Engineer: How does a binder grip a site made of small greasy side chains and exposed backbone, with charges close by? The target is the glutaredoxin domain of mouse glutaredoxin domain-containing cysteine-rich protein 1, and the binder is a nanobody.

Target: LQQPSADLEFDRVVIYTTCLRVVRTTFERCELVRKIFQNHRVKFEEKNIALNGDYGKELDERCRRVSEAPSLPVVFIDGHYLGGAEKILSMNESGELQDLLTKIERVQ

Starting design: EVQLVESGGGLVQPGRSLTLSCAASGFTFSKYIMGWYRQAPGKQRELVAAIRDVVTQYADSVKGRFTISRDNAKNSIYLQMNSLRPEDTALYYCAAGDRRVILRYWGQGTQVTVSS

The predicted pose of the binder on its target:
Amino acid sequence: LQQPSADLEFDRVVIYTTCLRVVRTTFERCELVRKIFQNHRVKFEEKNIALNGDYGKELDERCRRVSEAPSLPVVFIDGHYLGGAEKILSMNESGELQDLLTKIERVQ
Amino acid sequence: EVQLVESGGGLVQPGRSLTLSCAASGFTFSKYIMGWYRQAPGKQRELVAAIRDVVTQYADSVKGRFTISRDNAKNSIYLQMNSLRPEDTALYYCAAGDRRVILRYWGQGTQVTVSS
Repeated sequence: LQQPSADLEFDRVVIYTTCLRVVRTTFERCELVRKIFQNHRVKFEEKNIALNGDYGKELDERCRRVSEAPSLPVVFIDGHYLGGAEKILSMNESGELQDLLTKIERVQ
Repeated sequence: EVQLVESGGGLVQPGRSLTLSCAASGFTFSKYIMGWYRQAPGKQRELVAAIRDVVTQYADSVKGRFTISRDNAKNSIYLQMNSLRPEDTALYYCAAGDRRVILRYWGQGTQVTVSS
């Protein structure tokens, strides 16, 4: 499992995405998740795996440790795996995402 | 074993052209997403162009000047770079990604230097 003290992910939102528009459906799902967090006005870190192969390796390992496929986008909150686009959309529509984000730093 | 080998870099004057090539082996070439990246000293690596099948994508800074192309029979991609500028100076890398949009394979790079 992820250890938060070493990753500096305590109280942070981290999303893994791609900027590769040539994979249109995946790109659009990444954009959807980004917009959801932007609308909540919380700070988040975006790790674009199309720009850094180390992010791809990192994601593979993090997902393996929780027995999940690294199907972009992938969201971690407070160092814990949360899910992909469908999970985030579902939690946003139910109000659960707002509750989870109460401790996360706001964008001014 | 997967290999990506770039070639065609060099020193050129501003306004001139170069063609980079990347020969690939060790995977089913036609099924992979291919791309060109570049990294200048002290800067982060950036995507220059990508191709999946016949669909292409370009960085804004090179759009209209650079063209990516793909020849599946030769297991190769190319980058035609026209109207080169000093800011195009960088180490250019070929990369290949699988269907999970994870770029797994990278070449060693070929240096392009645009200087008078």

Analyst: It starts with a mix of packing and polar contacts. Its CDR2 loop hydrogen-bonds to the target backbone around Val22, while CDR3 rests against the target's Leu20, Val23 and Ile49 and forms a salt bridge with Asp60. Numbering is sequential along each chain. All structures and binding outcomes here are computed predictions, not measurements.

Engineer: Any predicted binding penalty from R52D/V101G?

Analyst: None, and no bonus either, so the start remains the incumbent, the design each step builds on. Binder Asp52 keeps arginine's packing on target Val22 but loses its hydrogen bond, and Gly101 gives up valine's packing on target Thr18, Leu20, Val23 and Thr26. A new hydrogen bond from binder Arg100 to the target's Pro70 backbone may compensate.

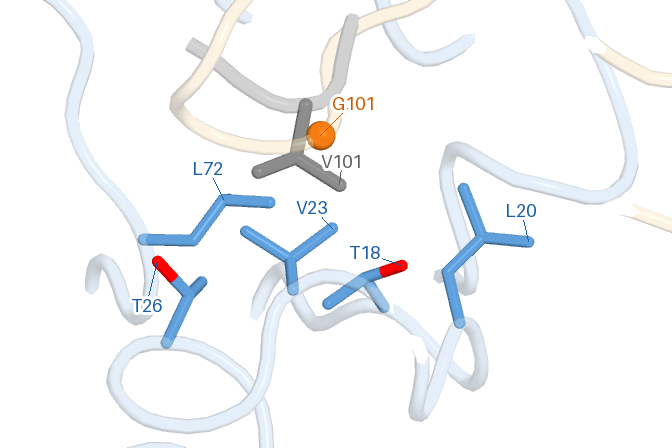
V101G beside target Thr18, Leu20, Val23 and Thr26, with the old side chain gray, the new residue orange and the target's residues blue. These views use one predicted model apiece and draw its polar contacts as dashes; the text goes by what most predictions agree on, which may be fewer bonds.

Engineer: True or false: with R52V/V55Y, the binder is expected to bind less well than the incumbent.

Analyst: Probably true. Both new side chains still meet target Val22, but Val52 loses arginine's hydrogen bond and its contact with target Val23. Neither substitution can be blamed alone.

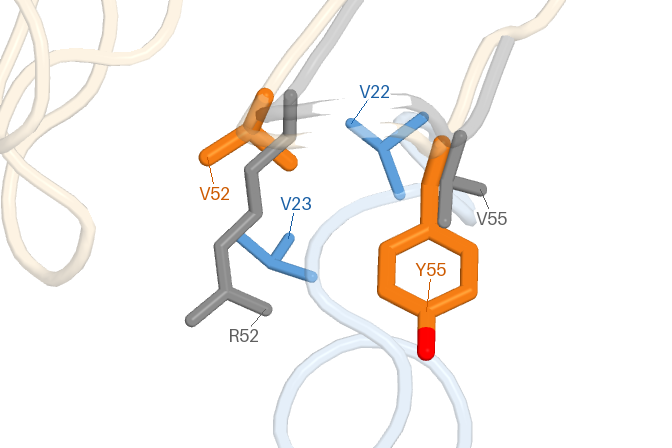
R52V/V55Y beside target Val22 and Val23.

Engineer: Is modelled binding worse or better with R52E?

Analyst: Worse. Binder Glu52 only grazes target Val22, the pose shifts, and binder Tyr37 loses its hold on target Ala50. Since aspartate is tolerated alongside V101G, negative charge alone seems an incomplete explanation.

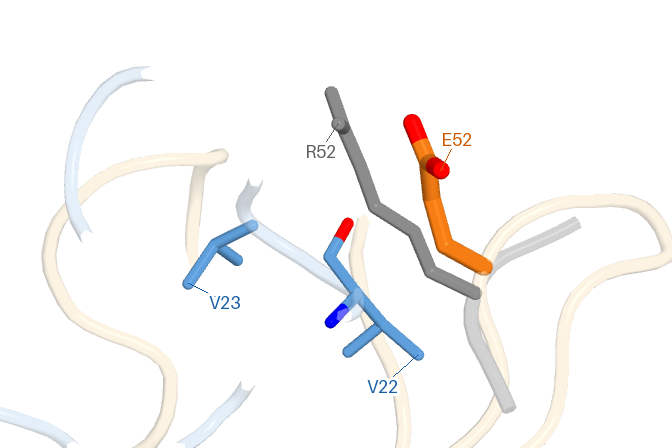
R52E beside target Val22 and Val23.

Engineer: For predicted binding, is G97H an upgrade or a downgrade?

Analyst: An upgrade, and it becomes the incumbent. Glycine at this CDR3 position has no lasting contact, whereas histidine lies against target Leu20 and Ala50. It plausibly fills empty space between those two parts of the site.

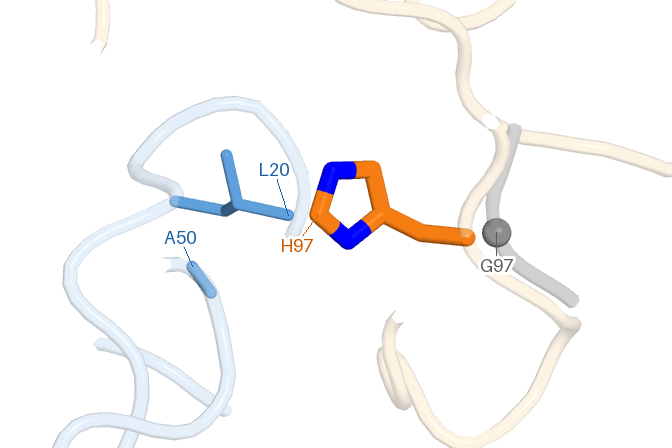
G97H with target Leu20 and Ala50.

Engineer: Which direction does the computed affinity move with Q57W?

Analyst: Downward. The amide of binder Gln57 hydrogen-bonds to the backbone of target Cys19, Arg21 and Val22. Tryptophan retains only packing against Arg21, suggesting that bulk cannot replace a polar group matched to exposed backbone.

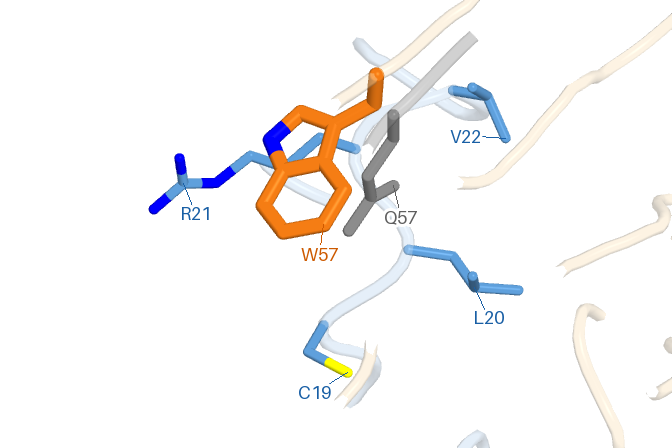
Q57W by target Cys19, Leu20, Arg21 and Val22.

Engineer: Does R100M/R104V carry a predicted binding penalty?

Analyst: No, it brings a bonus, and both substitutions carry forward. Binder position 100 moves its packing from target Pro70 to Ser71, and binder Ile102 gains target Leu72. Val104 gives up the salt bridge to target Asp60, so that pairing appears dispensable. CDR3 may settle better with less charge, though the credit belongs to the pair.

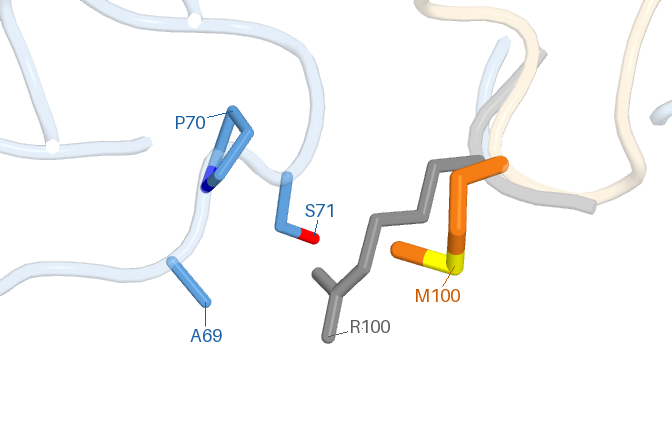
R100M near target Ala69, Pro70 and Ser71.

Engineer: True or false: V54G/V55S weakens modelled binding.

Analyst: False; it is about as good, and the incumbent stays. Binder position 54 has no steady contact either way. Ser55 loses most of valine's contact with target Val22, perhaps offset by binder Ile33 and Arg52 settling against target Val23.

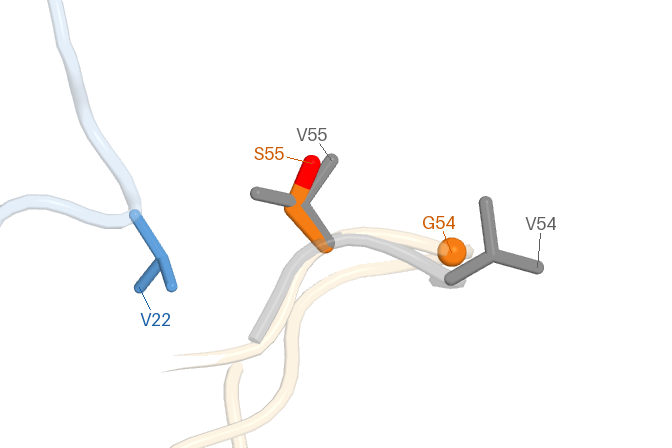
V54G/V55S near target Val22.

Engineer: Is expected binding worse or better with V101T/I102L?

Analyst: Worse. Binder Thr101 loses valine's packing on target Thr18, Leu20 and Val23. Leu102 meets target Val23 instead of isoleucine's partners, Gly56, Pro70 and Leu72. Added polarity, altered branching or both may unseat the loop.

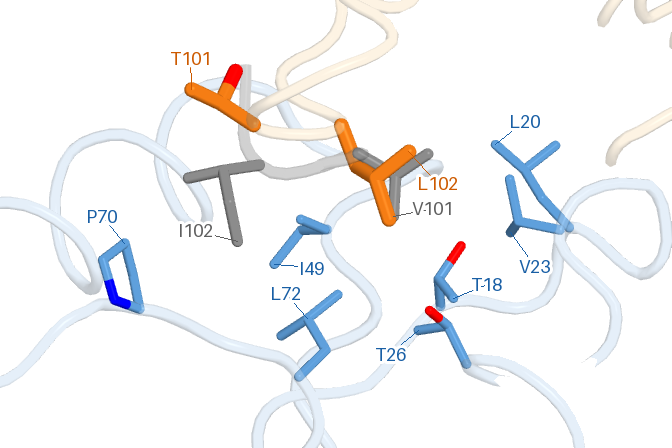
V101T/I102L among target Thr18, Leu20, Val23, Pro70 and Leu72.

Engineer: Is Q57L/I102W a predicted upgrade or downgrade?

Analyst: A large downgrade. No reliable pose emerges, so new contacts cannot explain it. Leucine cannot make the side-chain hydrogen bonds of binder Gln57, and tryptophan may be too big for Ile102's place, but that is inference.

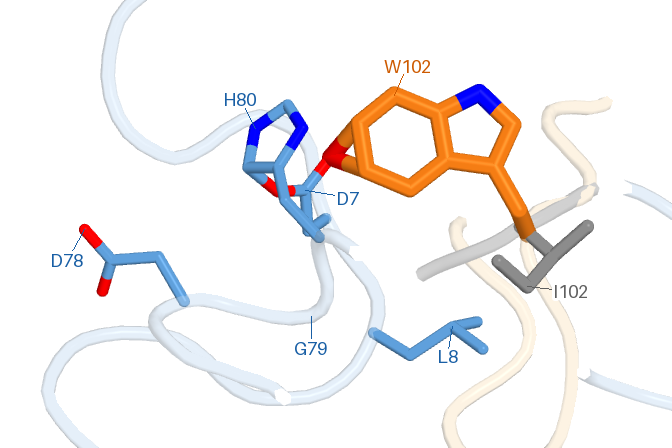
I102W, with the old binder laid onto the new pose, near target Asp7, Leu8, Asp78, Gly79 and His80.

Engineer: Where does the computed affinity go with M100T/V101G?

Analyst: Sharply downward. Binder Thr100 loses methionine's contact with target Ser71, and Gly101 only skims the patch that valine covers. Lost hydrophobic packing is a likely cause, although V101G is tolerated in the first step, so its cost seems to depend on the surrounding sequence.

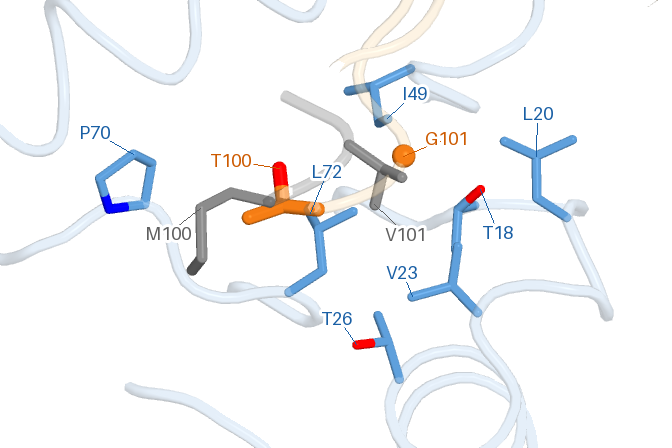
M100T/V101G among target Thr18, Leu20, Val23, Thr26 and Leu72.

Engineer: Any modelled binding penalty from T56M/M100N?

Analyst: None, but no gain, so neither is kept. Binder position 56 merely brushes target Val22 before and after. Asn100 lets go of target Ser71, while binder Tyr37 and Trp106 gain packing on target Ala50 and Leu51. Methionine's contact therefore looks replaceable.

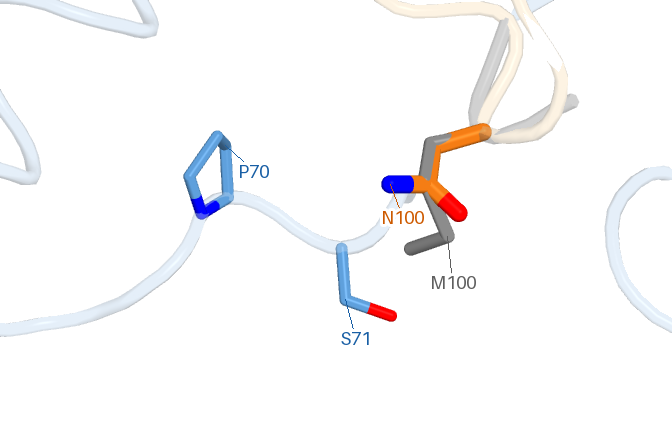
M100N near target Pro70 and Ser71.

Engineer: True or false: with V55F/V104Q, predicted binding falls short of the incumbent's.

Analyst: False; it is about level, and the incumbent stands. Binder Gln104 hydrogen-bonds to the target's Ile49 backbone, where valine makes little contact. However, Phe55 hardly reaches target Val22, and binder Val101 loses target Thr18 and Leu20. The gains and losses may cancel.

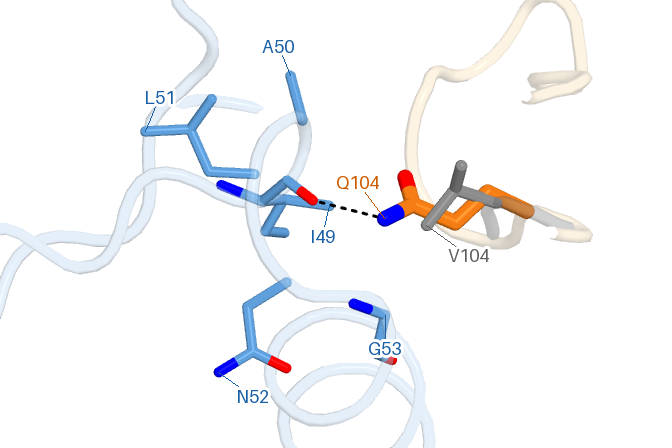
V104Q beside the target stretch from Ile49 to Gly53.

Engineer: Is computed binding worse or better with V55G/V101G?

Analyst: Far worse. Without these valines, the binder's packing thins both at target Val22 and across Thr18, Leu20 and Val23. Binder Gln57 also loses its hydrogen bond to target Val22. The glycines may loosen both loops while removing hydrophobic surface.

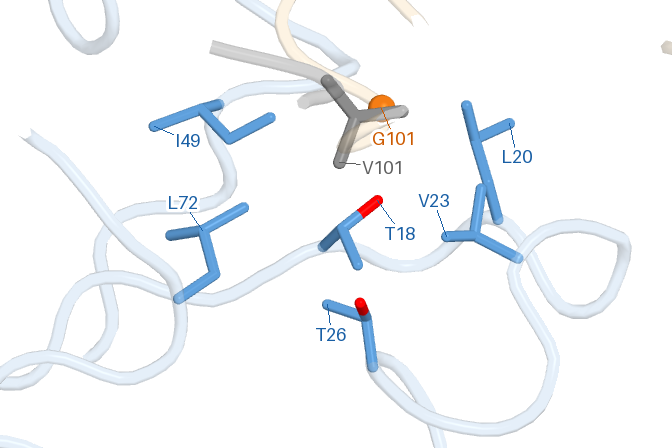
V101G among target Thr18, Leu20, Val23 and Ile49.

Engineer: For expected binding, is R52D/M100T an upgrade or a downgrade?

Analyst: Neither; it is a sideways move and is not kept. Binder Asp52 stays against target Val22 without arginine's hydrogen bond, and Thr100 trades target Ser71 for a faint touch on Leu72. Tolerance of threonine here points toward Gly101 as the trouble in M100T/V101G, without isolating it.

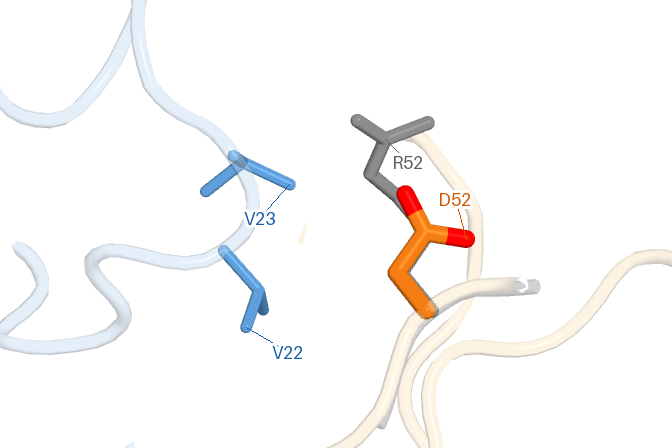
R52D beside target Val22 and Val23.

Engineer: Which way does predicted affinity move with I102Q?

Analyst: Steeply downward. Binder Gln102 gains hydrogen bonds to target Asp60 and the Gly56 backbone, but loses isoleucine's packing on Pro70 and Leu72. A polar group must shed water to make such bonds, so they probably cannot repay the lost hydrophobic contact.

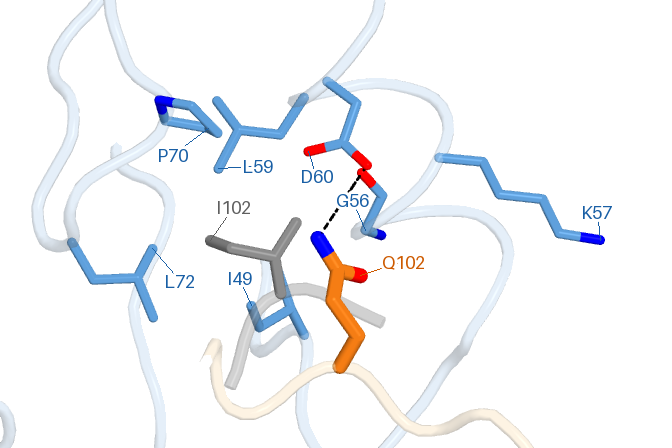
I102Q among target Gly56, Asp60, Pro70 and Leu72.

Engineer: Any computed binding penalty from V101L/V104S?

Analyst: None; it's a bonus, making this the incumbent. Binder Leu101 keeps target Thr18 and Val23 and exchanges Leu20 for Thr26. Ser104, like valine, scarcely meets the target, while binder Tyr37, Leu103 and Trp106 gain packing on target Ala50, Lys57 and Leu51, respectively. Leucine's reach may suit the patch, but serine could also help the loop settle.

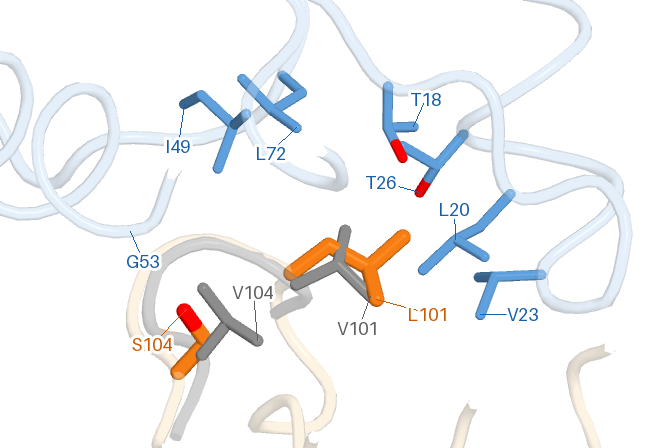
V101L/V104S with target Thr18, Leu20, Val23, Thr26 and Gly53.

Engineer: True or false: with V55M/I102L, the binder is predicted to hold the target less well.

Analyst: True. Binder Met55 still rests on target Val22, but Leu102 contacts target Asp60 and Pro70, giving up Gly56 and Leu72. Both variants containing I102L fare worse, suggesting that isoleucine's shape matters, though neither tests it alone.

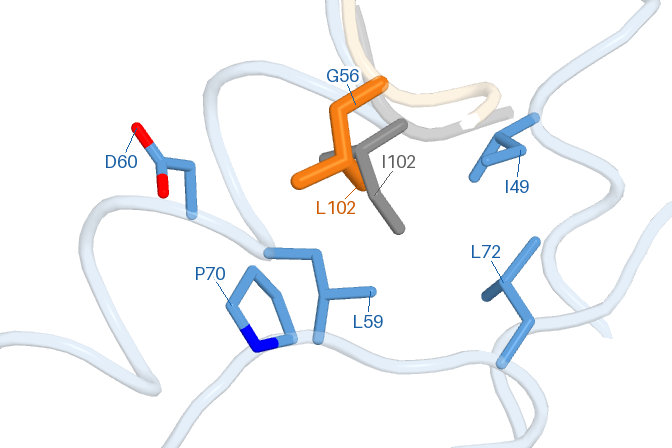
I102L among target Gly56, Asp60, Pro70 and Leu72.

Engineer: Is modelled binding worse or better with H97V?

Analyst: Worse. Binder Val97 only brushes target Leu20 and misses target Ala50, which also loses its hydrogen bond and packing with binder Tyr37. Like glycine, valine seems too short to span the gap that histidine fills.

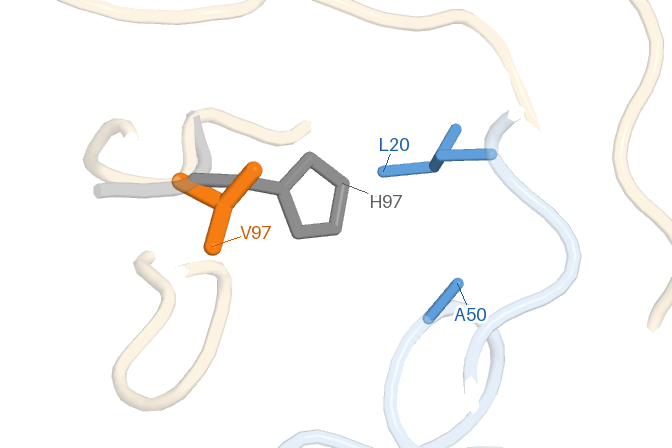
H97V with target Leu20 and Ala50.

Engineer: Which design comes out best overall?

Analyst: The one carrying G97H/R100M/V101L/R104S. It is predicted to bind far better than the start, with a confidently modelled interface.

Final design: EVQLVESGGGLVQPGRSLTLSCAASGFTFSKYIMGWYRQAPGKQRELVAAIRDVVTQYADSVKGRFTISRDNAKNSIYLQMNSLRPEDTALYYCAAHDRMLILSYWGQGTQVTVSS

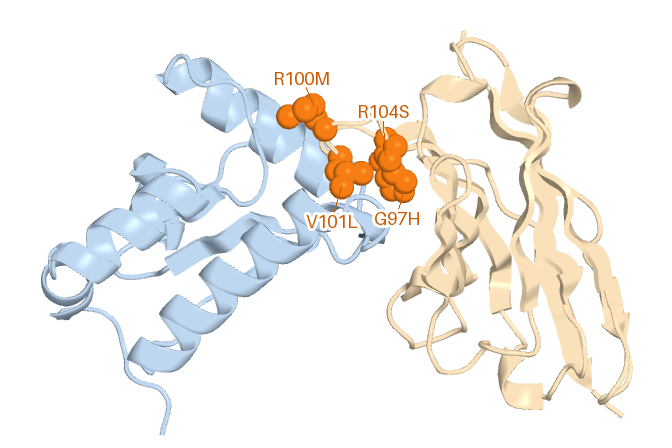
The whole final complex, with the target pale blue, the binder pale orange and the side chains that differ from the start as orange spheres.

Engineer: So what does this target want from a binder?

Analyst: The predictions favor a closely fitted, largely hydrophobic CDR3. That means His97 spanning target Leu20 and Ala50, an aliphatic side chain such as leucine at 101 against target Thr18, Val23 and Thr26, and isoleucine at 102 against target Gly56, Pro70 and Leu72. They favor polar groups where these meet exposed backbone: binder Gln57 at target Cys19 and Arg21, and probably the untested Tyr37 at target Ala50.

Binder positions 52, 55, 100 and 104 allow more variety, and the arginines at 100 and 104 are better replaced, at least as a pair. The choices to avoid are glutamate at 52, tryptophan at 57, small residues at 97 and glutamine at 102. Glycine or threonine at 101 and leucine or tryptophan at 102 also look risky, though that evidence comes only from paired substitutions.